# Binding a helix and its neighbouring strands on a TNase-like protein

How can a small helical protein hold a surface that mixes greasy patches, charged side chains and exposed backbone? Covering nonpolar atoms is favourable, but stripping water from polar ones is costly unless they find new partners. This site, on a TNase-like domain-containing protein from an unclassified Synechococcus, poses that problem across a helix and the strands and loops beside it.

Target sequence: MLIAALASVLIASCYDGDTCTTSAGEKIRLACINTPEMRGKRADPVPAKAARDYLWSLVVGRQVSLRRITRDRYSRTVGELFLNGSNVQQQMVASGHAAIYWKYAHQCPWTR

Starting 90-residue minibinder: DSEVEKQMAVARKFIAKLAKEDDDDARPAKVLLKRLLEMLASGKDSPAIVIELAEVIKSFLEKSKMKDKKLAKRILKFIKKVIKWQKKQQ

This is the structural model for those sequences.
């Protein structure tokens, strides 16, 4: 029987609605969600900035609990953030700023 | 702590000024400074945690391109005072 321990981290910034950096320099990709692109061919900067600003308002400057799931090929930690027991990814979807990224939804029990 | 309370009152005025800016760096500075003041007001966080957030704000301000350079300098001075105060508590 495996018991997962959640580590507390301080969120220093978020680049967009699904990627943040901790005070220790760890880059976190929020699991199971996707937000509008800031750059590139399919960029939609108005809702992308809105999603980033919403995530900033939730987590930046706060100690959050982090469930580390895996690392991606870009050395980011794929994980879930929890603030006061609430799942940040769920809040991002409920607000309309993020959509469930169904390809990876299996990483997050709340998607099912 | 009368001096800390005076400095917090000044910092709240910084937050009010930041809230009136539509500057890409003013909004993050406002959020971070507000979080720091919440920690200080609550008194529930260890000095190490307060210093960690203060160092984040310091680094942000040192790299920022805020249009109001005078305000950025004043906030940075406040942050350095917070770090000094908290180190005395360790």
């Amino acid at each position: 029987m495996l018991i997962a321990a959640l580590a507390s981290v301080l969120i220093a910034s978020c680049y967009d609605g699904d990627t943040c950096t901790t005070s220790a320099g760890e880059k976190i990709r929020l699991a199971c969600i996707n937000t509008p692109e800031m750059r590139g061919k399919r960029a939609d900067p108005v809702p992308a900035k809105a999603a980033r600003d919403y995530l900033w308002s939730l987590v930046v400057g706060r100690q959050v609990s982090l469930r580390r799931i895996t690392r991606d090929r870009y050395s980011r930690t794929v994980g879930e953030l929890f603030l006061n027991g609430s799942n940040v990814q769920q809040q991002m979807v409920a607000s309309g700023h993020a959509a469930i990224y169904w390809k990876y939804a299996h990483q997050c029990p709340w998607t099912r | 702590d009368s001096e800390v309370e005076k400095q917090m009152a000044v910092a709240r005025k910084f937050i009010a000024k930041l809230a009136k800016e539509d500057d890409d760096d003013a909004r993050p500075a406002k959020v971070l400074l507000k979080r720091l003041l919440e920690m200080l007001a609550s008194g529930k966080d260890s000095p190490a945690i307060v210093i960690e957030l203060a160092e984040v704000i310091k680094s942000f301000l040192e790299k920022s391109k805020m249009k109001d350079k005078k305000l950025a300098k004043r906030i940075l001075k406040f942050i350095k005072k917070v770090i000094k105060w908290q180190k005395k508590q360790q």

All structures and binding effects here are computed rather than measured, and may be mistaken. Edits always refer to the binder, which meets the target with helices 2 and 3. Each round modifies the best design so far and is judged against it.

## Round 1: L53M/V56A

In binder helix 3, Leu53 rests on target Gly61, and Val56 on target Ala12 and Ser23. Should L53M/V56A be adopted, the target is predicted to be held far more weakly. No reliable binding arrangement emerges. Alanine may leave a gap and methionine adds flexibility, but their effects cannot be separated. The starting design stays.

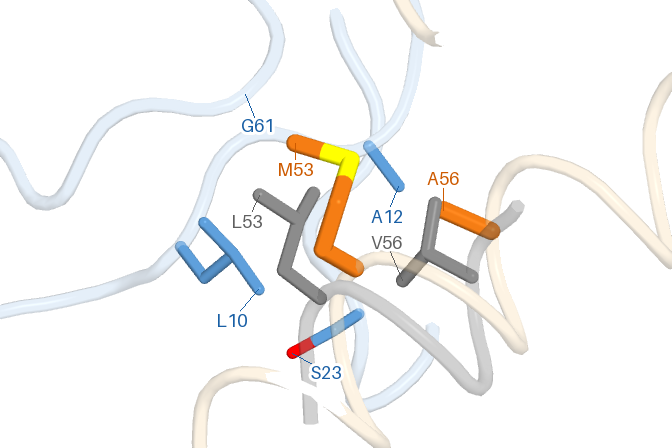
L53M/V56A near target Leu10, Ala12, Ser23 and Gly61, with old side chains gray, new ones orange and target residues blue. In every panel, a dashed line is a polar contact in that particular model; a bond that most other predictions lack is treated as absent in the text.

## Round 2: R35Y

Arg35, in binder helix 2, hydrogen-bonds to the backbone of target Ser57 and Val60 and lies against target Gly61 and the similarly charged Arg62. If you make R35Y, predicted binding drops sharply. The complex becomes uncertain, perhaps because a rigid ring fits poorly where flexible arginine could reach the backbone. The edit is dropped.

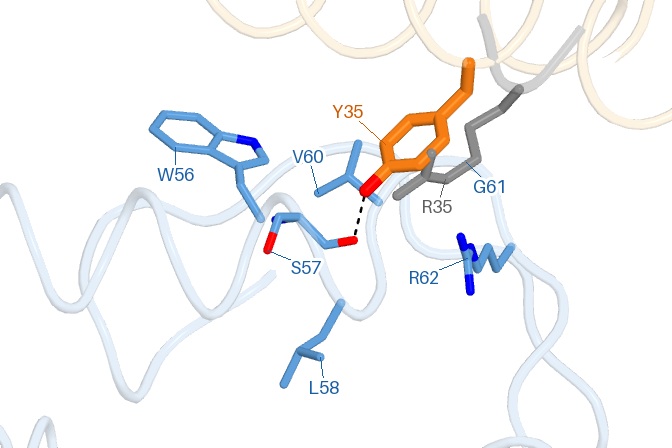
R35Y beside target Ser57, Val60, Gly61 and Arg62.

## Round 3: P28T/I49Y

Pro28 in binder helix 2 sits against target Trp56, while Ile49 in helix 3 grazes target Gln63. In this binder, P28T/I49Y greatly reduces modelled binding. The new contacts cannot be assigned. A hydroxyl beside the tryptophan or extra bulk at binder position 49 could be responsible, and neither edit is kept.

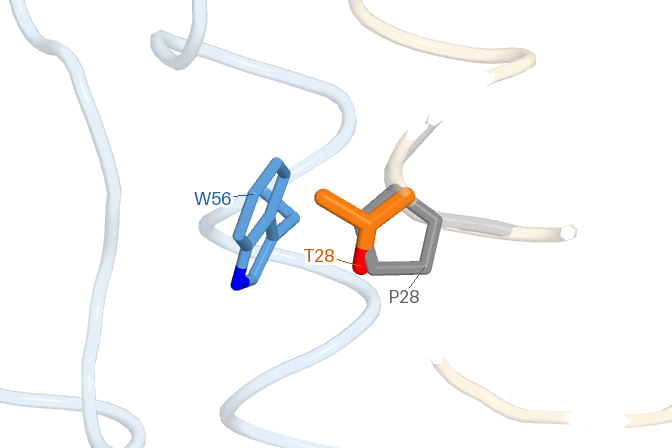
P28T beside target Trp56, with the variant overlaid on the earlier design's pose.

## Round 4: E52V/L53F

Binder Glu52, in helix 3, touches target Leu10 and hydrogen-bonds to target Ser23, while its neighbour Leu53 covers target Gly61. Variant E52V/L53F is predicted to be strongly affinity-lowering. Its placement is unresolved. Valine cannot make that side-chain hydrogen bond, and phenylalanine may crowd the target strand. Both are discarded.

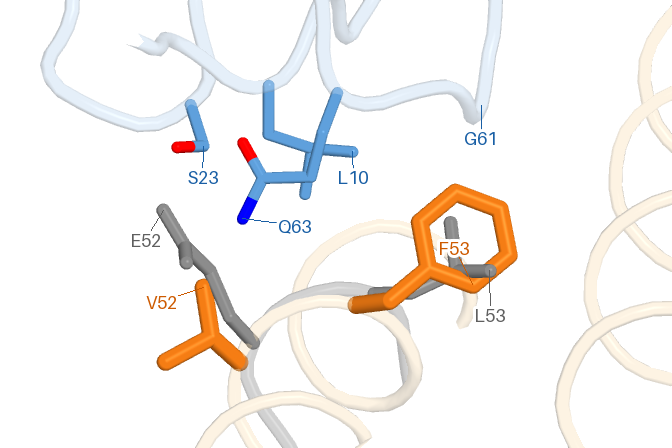
E52V/L53F superimposed on the earlier pose, near target Leu10, Ser23, Gly61 and Gln63.

## Round 5: E38Q/E52I

Glu38 in binder helix 2 forms a salt bridge with target Arg62, and binder Glu52 meets target Leu10 and Ser23. Once E38Q/E52I is made, the binder is expected to grip far more loosely than the best design so far. No dependable complex results. Losing the charge pair, the hydrogen bond to the serine, or both could explain this. The glutamates stay.

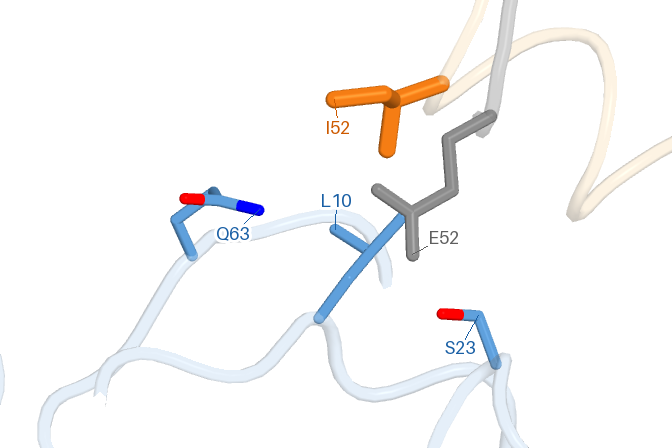
E52I near target Leu10, Ser23 and Gln63.

## Round 6: R35E

This edit reverses the charge of binder Arg35, which bonds to target backbone near target Arg62. One would expect the R35E variant, compared with the best design so far, to bind much more weakly. Its geometry is uncertain. Glutamate might attract the target arginine, but it would probably also face backbone oxygens to which it cannot donate hydrogen bonds. It is not adopted.

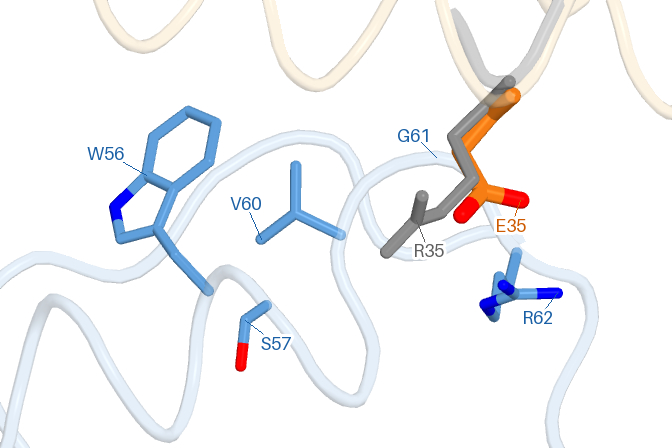
R35E overlaid on the earlier pose, beside target Ser57, Val60, Gly61 and Arg62.

## Round 7: E38M/V56F

Binder Glu38 pairs with target Arg62, and binder Val56 nestles against target Ala12 and Ser23. Should E38M/V56F be adopted, the predicted hold on the target is far weaker. The variant cannot be placed reliably. Methionine gives up the salt bridge, and phenylalanine may overfill the valine's space. Neither goes forward.

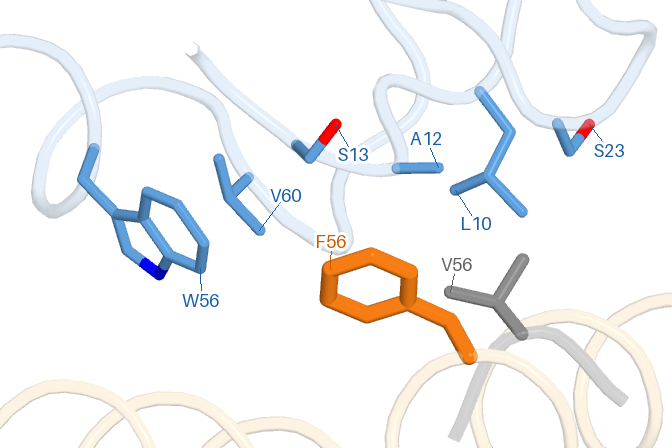
V56F among target Leu10, Ala12, Ser23, Trp56 and Val60.

## Round 8: R35Y/E52V

Binder Arg35 bonds to the backbone of target Ser57 and Val60, and binder Glu52 to target Ser23. If you make R35Y/E52V, computed binding falls steeply. No trustworthy contacts emerge. The tyrosine was already damaging alone, so this shows only that the valine does not rescue it. The pair is set aside.

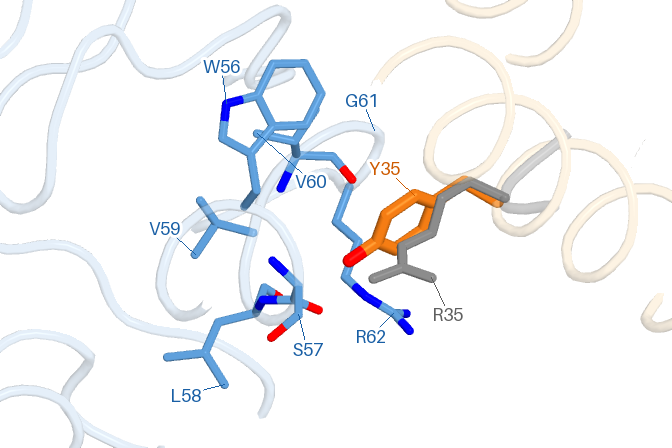
R35Y superimposed on the earlier pose, along target Trp56 through Arg62.

## Round 9: R27K/L53P

Arg27 in binder helix 2 forms a salt bridge with target Asp53 and lies near target Arg52. Binder Leu53 contacts target Gly61. In this binder, R27K/L53P is predicted to reduce binding severely, and the docking is unclear. Lysine preserves the charge, whereas proline tends to disrupt helices, making it the likelier but unproven cause. Both edits are dropped.

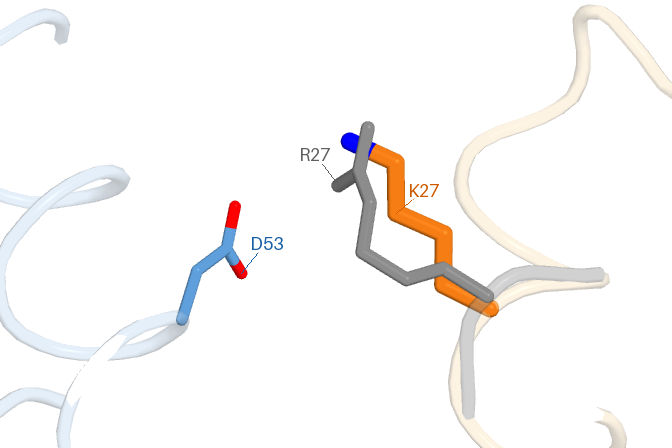
R27K near target Asp53, overlaid on the earlier pose.

## Round 10: L32M/R35T

In binder helix 2, Leu32 leans on target Val60, whose backbone accepts a hydrogen bond from binder Arg35. Variant L32M/R35T is computed to be strongly affinity-lowering. Its interface is undefined. Threonine branches close to the backbone and suits helices poorly, while methionine may fit less snugly than leucine. The starting design remains.

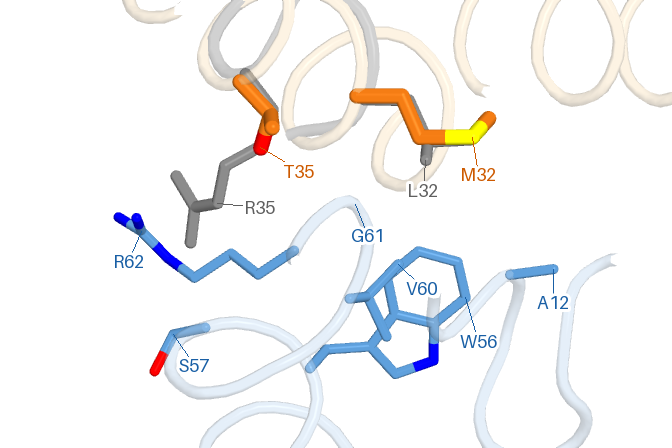
L32M/R35T on the earlier pose, near target Ala12, Trp56, Val60 and Gly61.

## Round 11: V56N

Binder Val56 presents its methyl groups to target Ala12 and Ser23. Once V56N is made, the modelled grip is much looser than that of the best design so far. No convincing arrangement is found. Asparagine is similar in size, so the likely cost is burying a polar amide without suitable partners. Valine is retained.

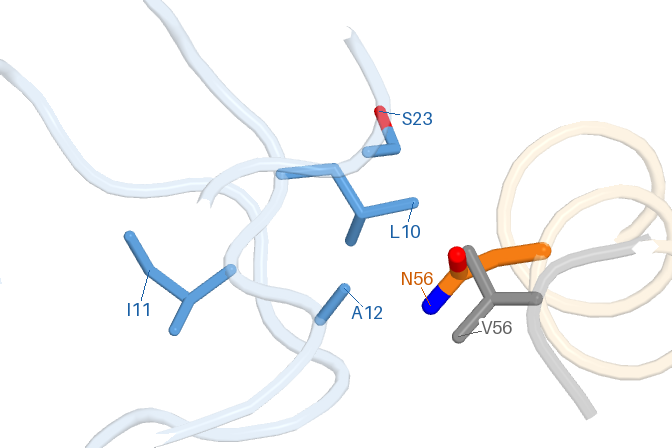
V56N beside target Leu10, Ile11, Ala12 and Ser23.

## Round 12: L32P/R35Y

Binder Leu32 and Arg35 both meet target Val60, through packing and hydrogen bonding respectively. One would expect L32P/R35Y to bind far more weakly than the best design so far. The contacts are unresolved, but the tyrosine was unfavourable alone and proline may also distort helix 2. Neither is kept.

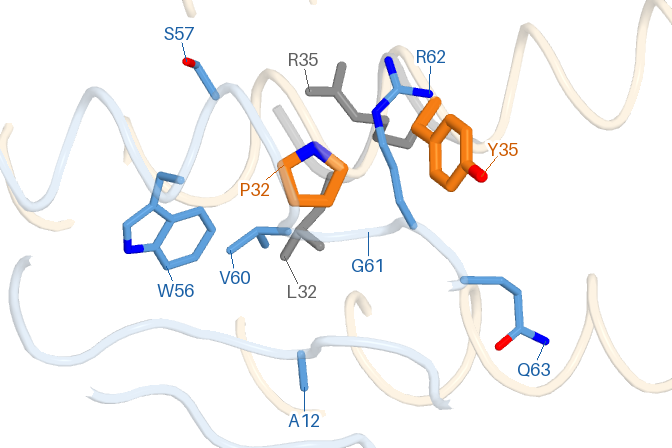
L32P/R35Y overlaid on the earlier pose, near target Trp56, Val60, Gly61 and Arg62.

## Round 13: P28K

Binder Pro28 lies against the ring of target Trp56. Should P28K be adopted, the target is predicted to be held far more tightly.

Lysine keeps the tryptophan contact but sits near positive target Arg52. Other like charges also approach each other: binder Asp24 and target Asp53, and binder Arg27 and target Lys49. These contacts do not explain the gain. Plausibly, removing proline steadies helix 2 while lysine's long hydrocarbon stem covers the ring. P28K is carried forward.

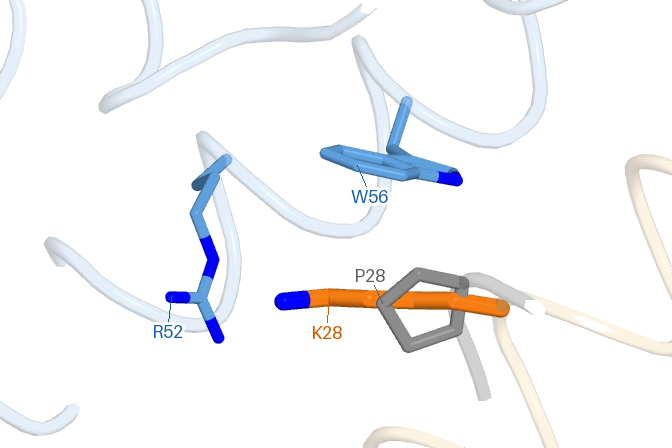
P28K beside target Arg52 and Trp56.

## Round 14: R27F/W85Y

Binder Arg27 pairs with target Asp53 but is close to positive target Lys49 and Arg52. Trp85, in binder helix 4, has no persistent target contact. If you make R27F/W85Y, predicted binding goes up.

Binder Phe27 lies against target Asp53 and Trp56, while binder Tyr85 still makes no lasting contact. Aromatic packing and reduced repulsion may outweigh the lost salt bridge, although a contribution from W85Y cannot be excluded. Both edits are kept.

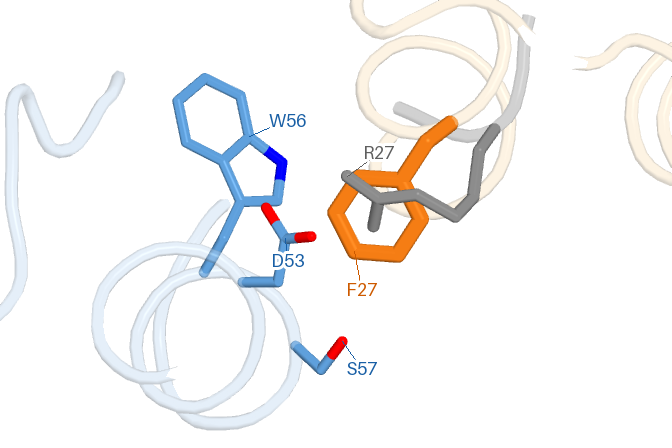
R27F beside target Asp53, Trp56 and Ser57.

## Round 15: R35A/F60Q

Binder Arg35 still bonds to target backbone beside target Arg62, and Phe60 in binder helix 3 has no regular target partner. In this binder, R35A/F60Q boosts modelled binding.

Binder Ala35 rests on target Gly61, and binder Gln60 just brushes target Trp56. Binder Leu32 now reaches that tryptophan too, and binder Ile49 settles against target Gln63. Small, helix-friendly alanine may relieve repulsion and allow a close fit that tyrosine, glutamate and threonine would not. However, those were tried in an earlier background, and alanine is not tested alone. Both edits go forward.

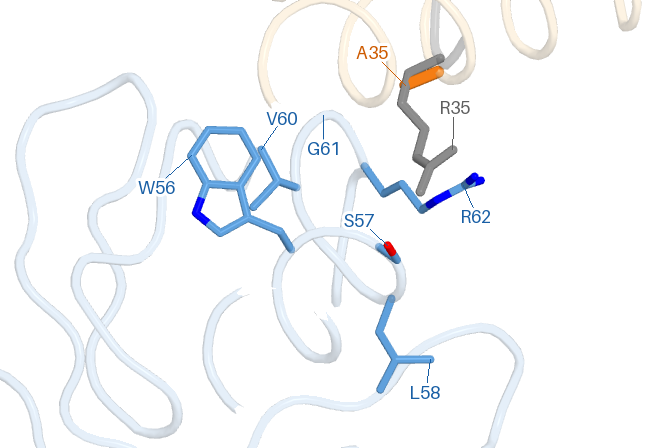
R35A near target Ser57, Val60, Gly61 and Arg62.

## Round 16: L32W/V56L

Binder Leu32 touches target Trp56 and Val60, and binder Val56 touches target Ala12 and Ser23. Variant L32W/V56L is predicted to lower affinity greatly.

Binder Trp32 keeps the same partners, while binder Leu56 trades target Ser23 for Leu10. Binder Val31 gains target Val60, but binder Ile49 and Glu52 lose their packing against target Gln63 and Ser23, respectively. The added bulk may push helix 3 out of position. Neither edit is retained.

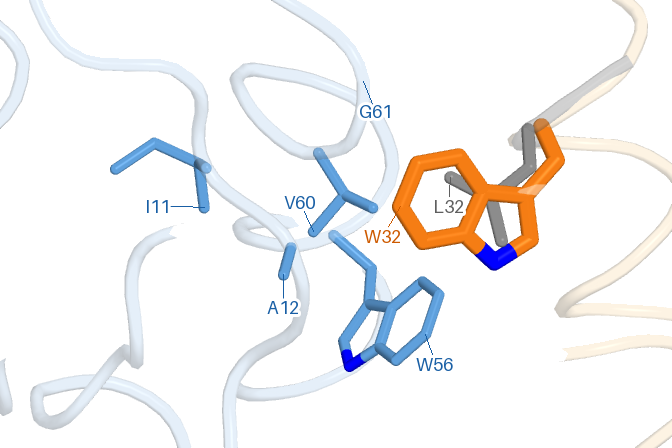
L32W among target Ala12, Trp56, Val60 and Gly61.

## Round 17: K28M/I49H

Binder Lys28 covers target Trp56 near target Arg52, and binder Ile49 meets target Gln63. Once K28M/I49H is made, the binder is expected to grip far more loosely than the best design so far.

Binder Met28 reaches target Ser13, Trp56 and Val60, while binder His49 has no stable contact. Binder Val31 and Leu32 leave target Trp56, with Val31 moving to target Val60. Binder Glu52 swaps its packing against target Ser23 for a hydrogen bond to target Gln63. This suggests a shifted, poorer fit, which either edit could cause. Both are discarded.

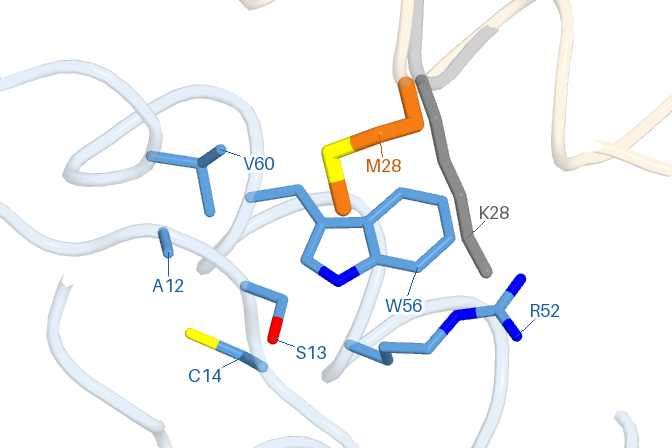
K28M near target Ser13, Arg52, Trp56 and Val60.

## Round 18: F27K/K28M

Binder Phe27 and Lys28 both contact target Trp56, and the phenylalanine also meets target Asp53. One would expect F27K/K28M to bind much more weakly than the best design so far. Its position on the target is uncertain. F27K removes the ring and may restore charge repulsion, while K28M recurs from the previous round, but neither is isolated. The pair is dropped.

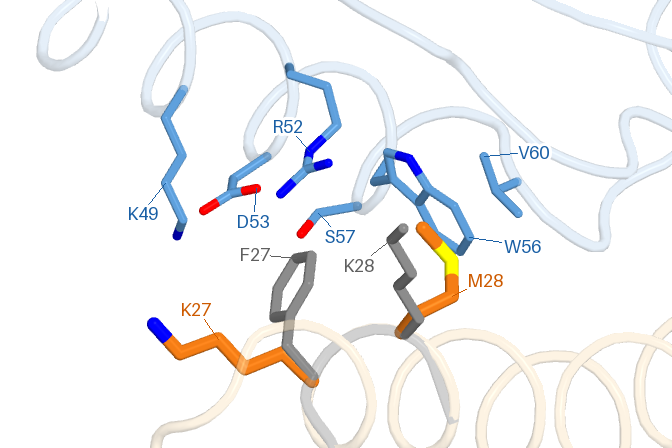
F27K/K28M overlaid on the earlier pose, near target Lys49, Arg52, Asp53 and Trp56.

## The resulting design

The best design overall comes from round 15 and carries R27F/P28K/R35A/F60Q/W85Y. It is predicted to bind far better than the start, with a confidently modelled interface.

Final sequence: DSEVEKQMAVARKFIAKLAKEDDDDAFKAKVLLKALLEMLASGKDSPAIVIELAEVIKSQLEKSKMKDKKLAKRILKFIKKVIKYQKKQQ

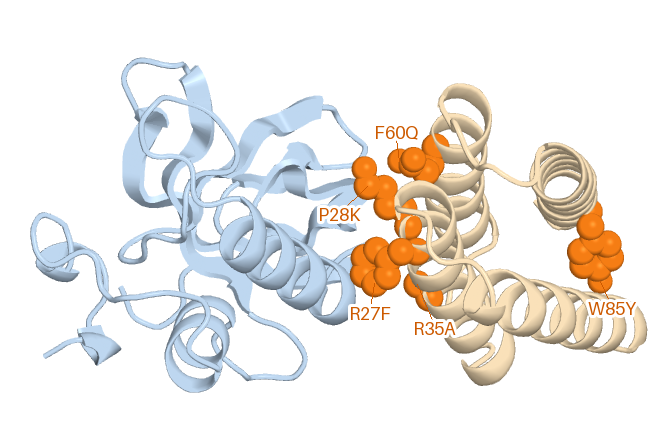
The whole final complex, with the target pale blue, the binder pale orange and side chains that differ from the start as orange spheres.

## What this target wants from a binder

The predictions favor surrounding target Trp56 with hydrocarbon from binder helix 2: an aromatic ring at 27, lysine's stem at 28, and aliphatic Val31 and Leu32. Of the adopted edits, only P28K is shown to help on its own. Target Gly61 has no side chain, and is covered in the best design by the binder's small Ala35 and aliphatic Leu53.

Along binder helix 3, the favored fit uses Ile49 against target Gln63, compact nonpolar Val56 against target Ala12, and Glu52 hydrogen-bonded to target Ser23. Acidic residues flank the patch, with binder Asp24 pairing with target Lys49 and Arg52, and binder Glu38 with target Arg62.

The predictions argue most directly against tyrosine or glutamate at binder position 35 and asparagine at 56. Paired edits also caution, less conclusively, against introducing proline into the contact helices, enlarging binder positions 32, 53 or 56, placing methionine or threonine at 28, replacing Ile49, and removing the acids at 38 and 52.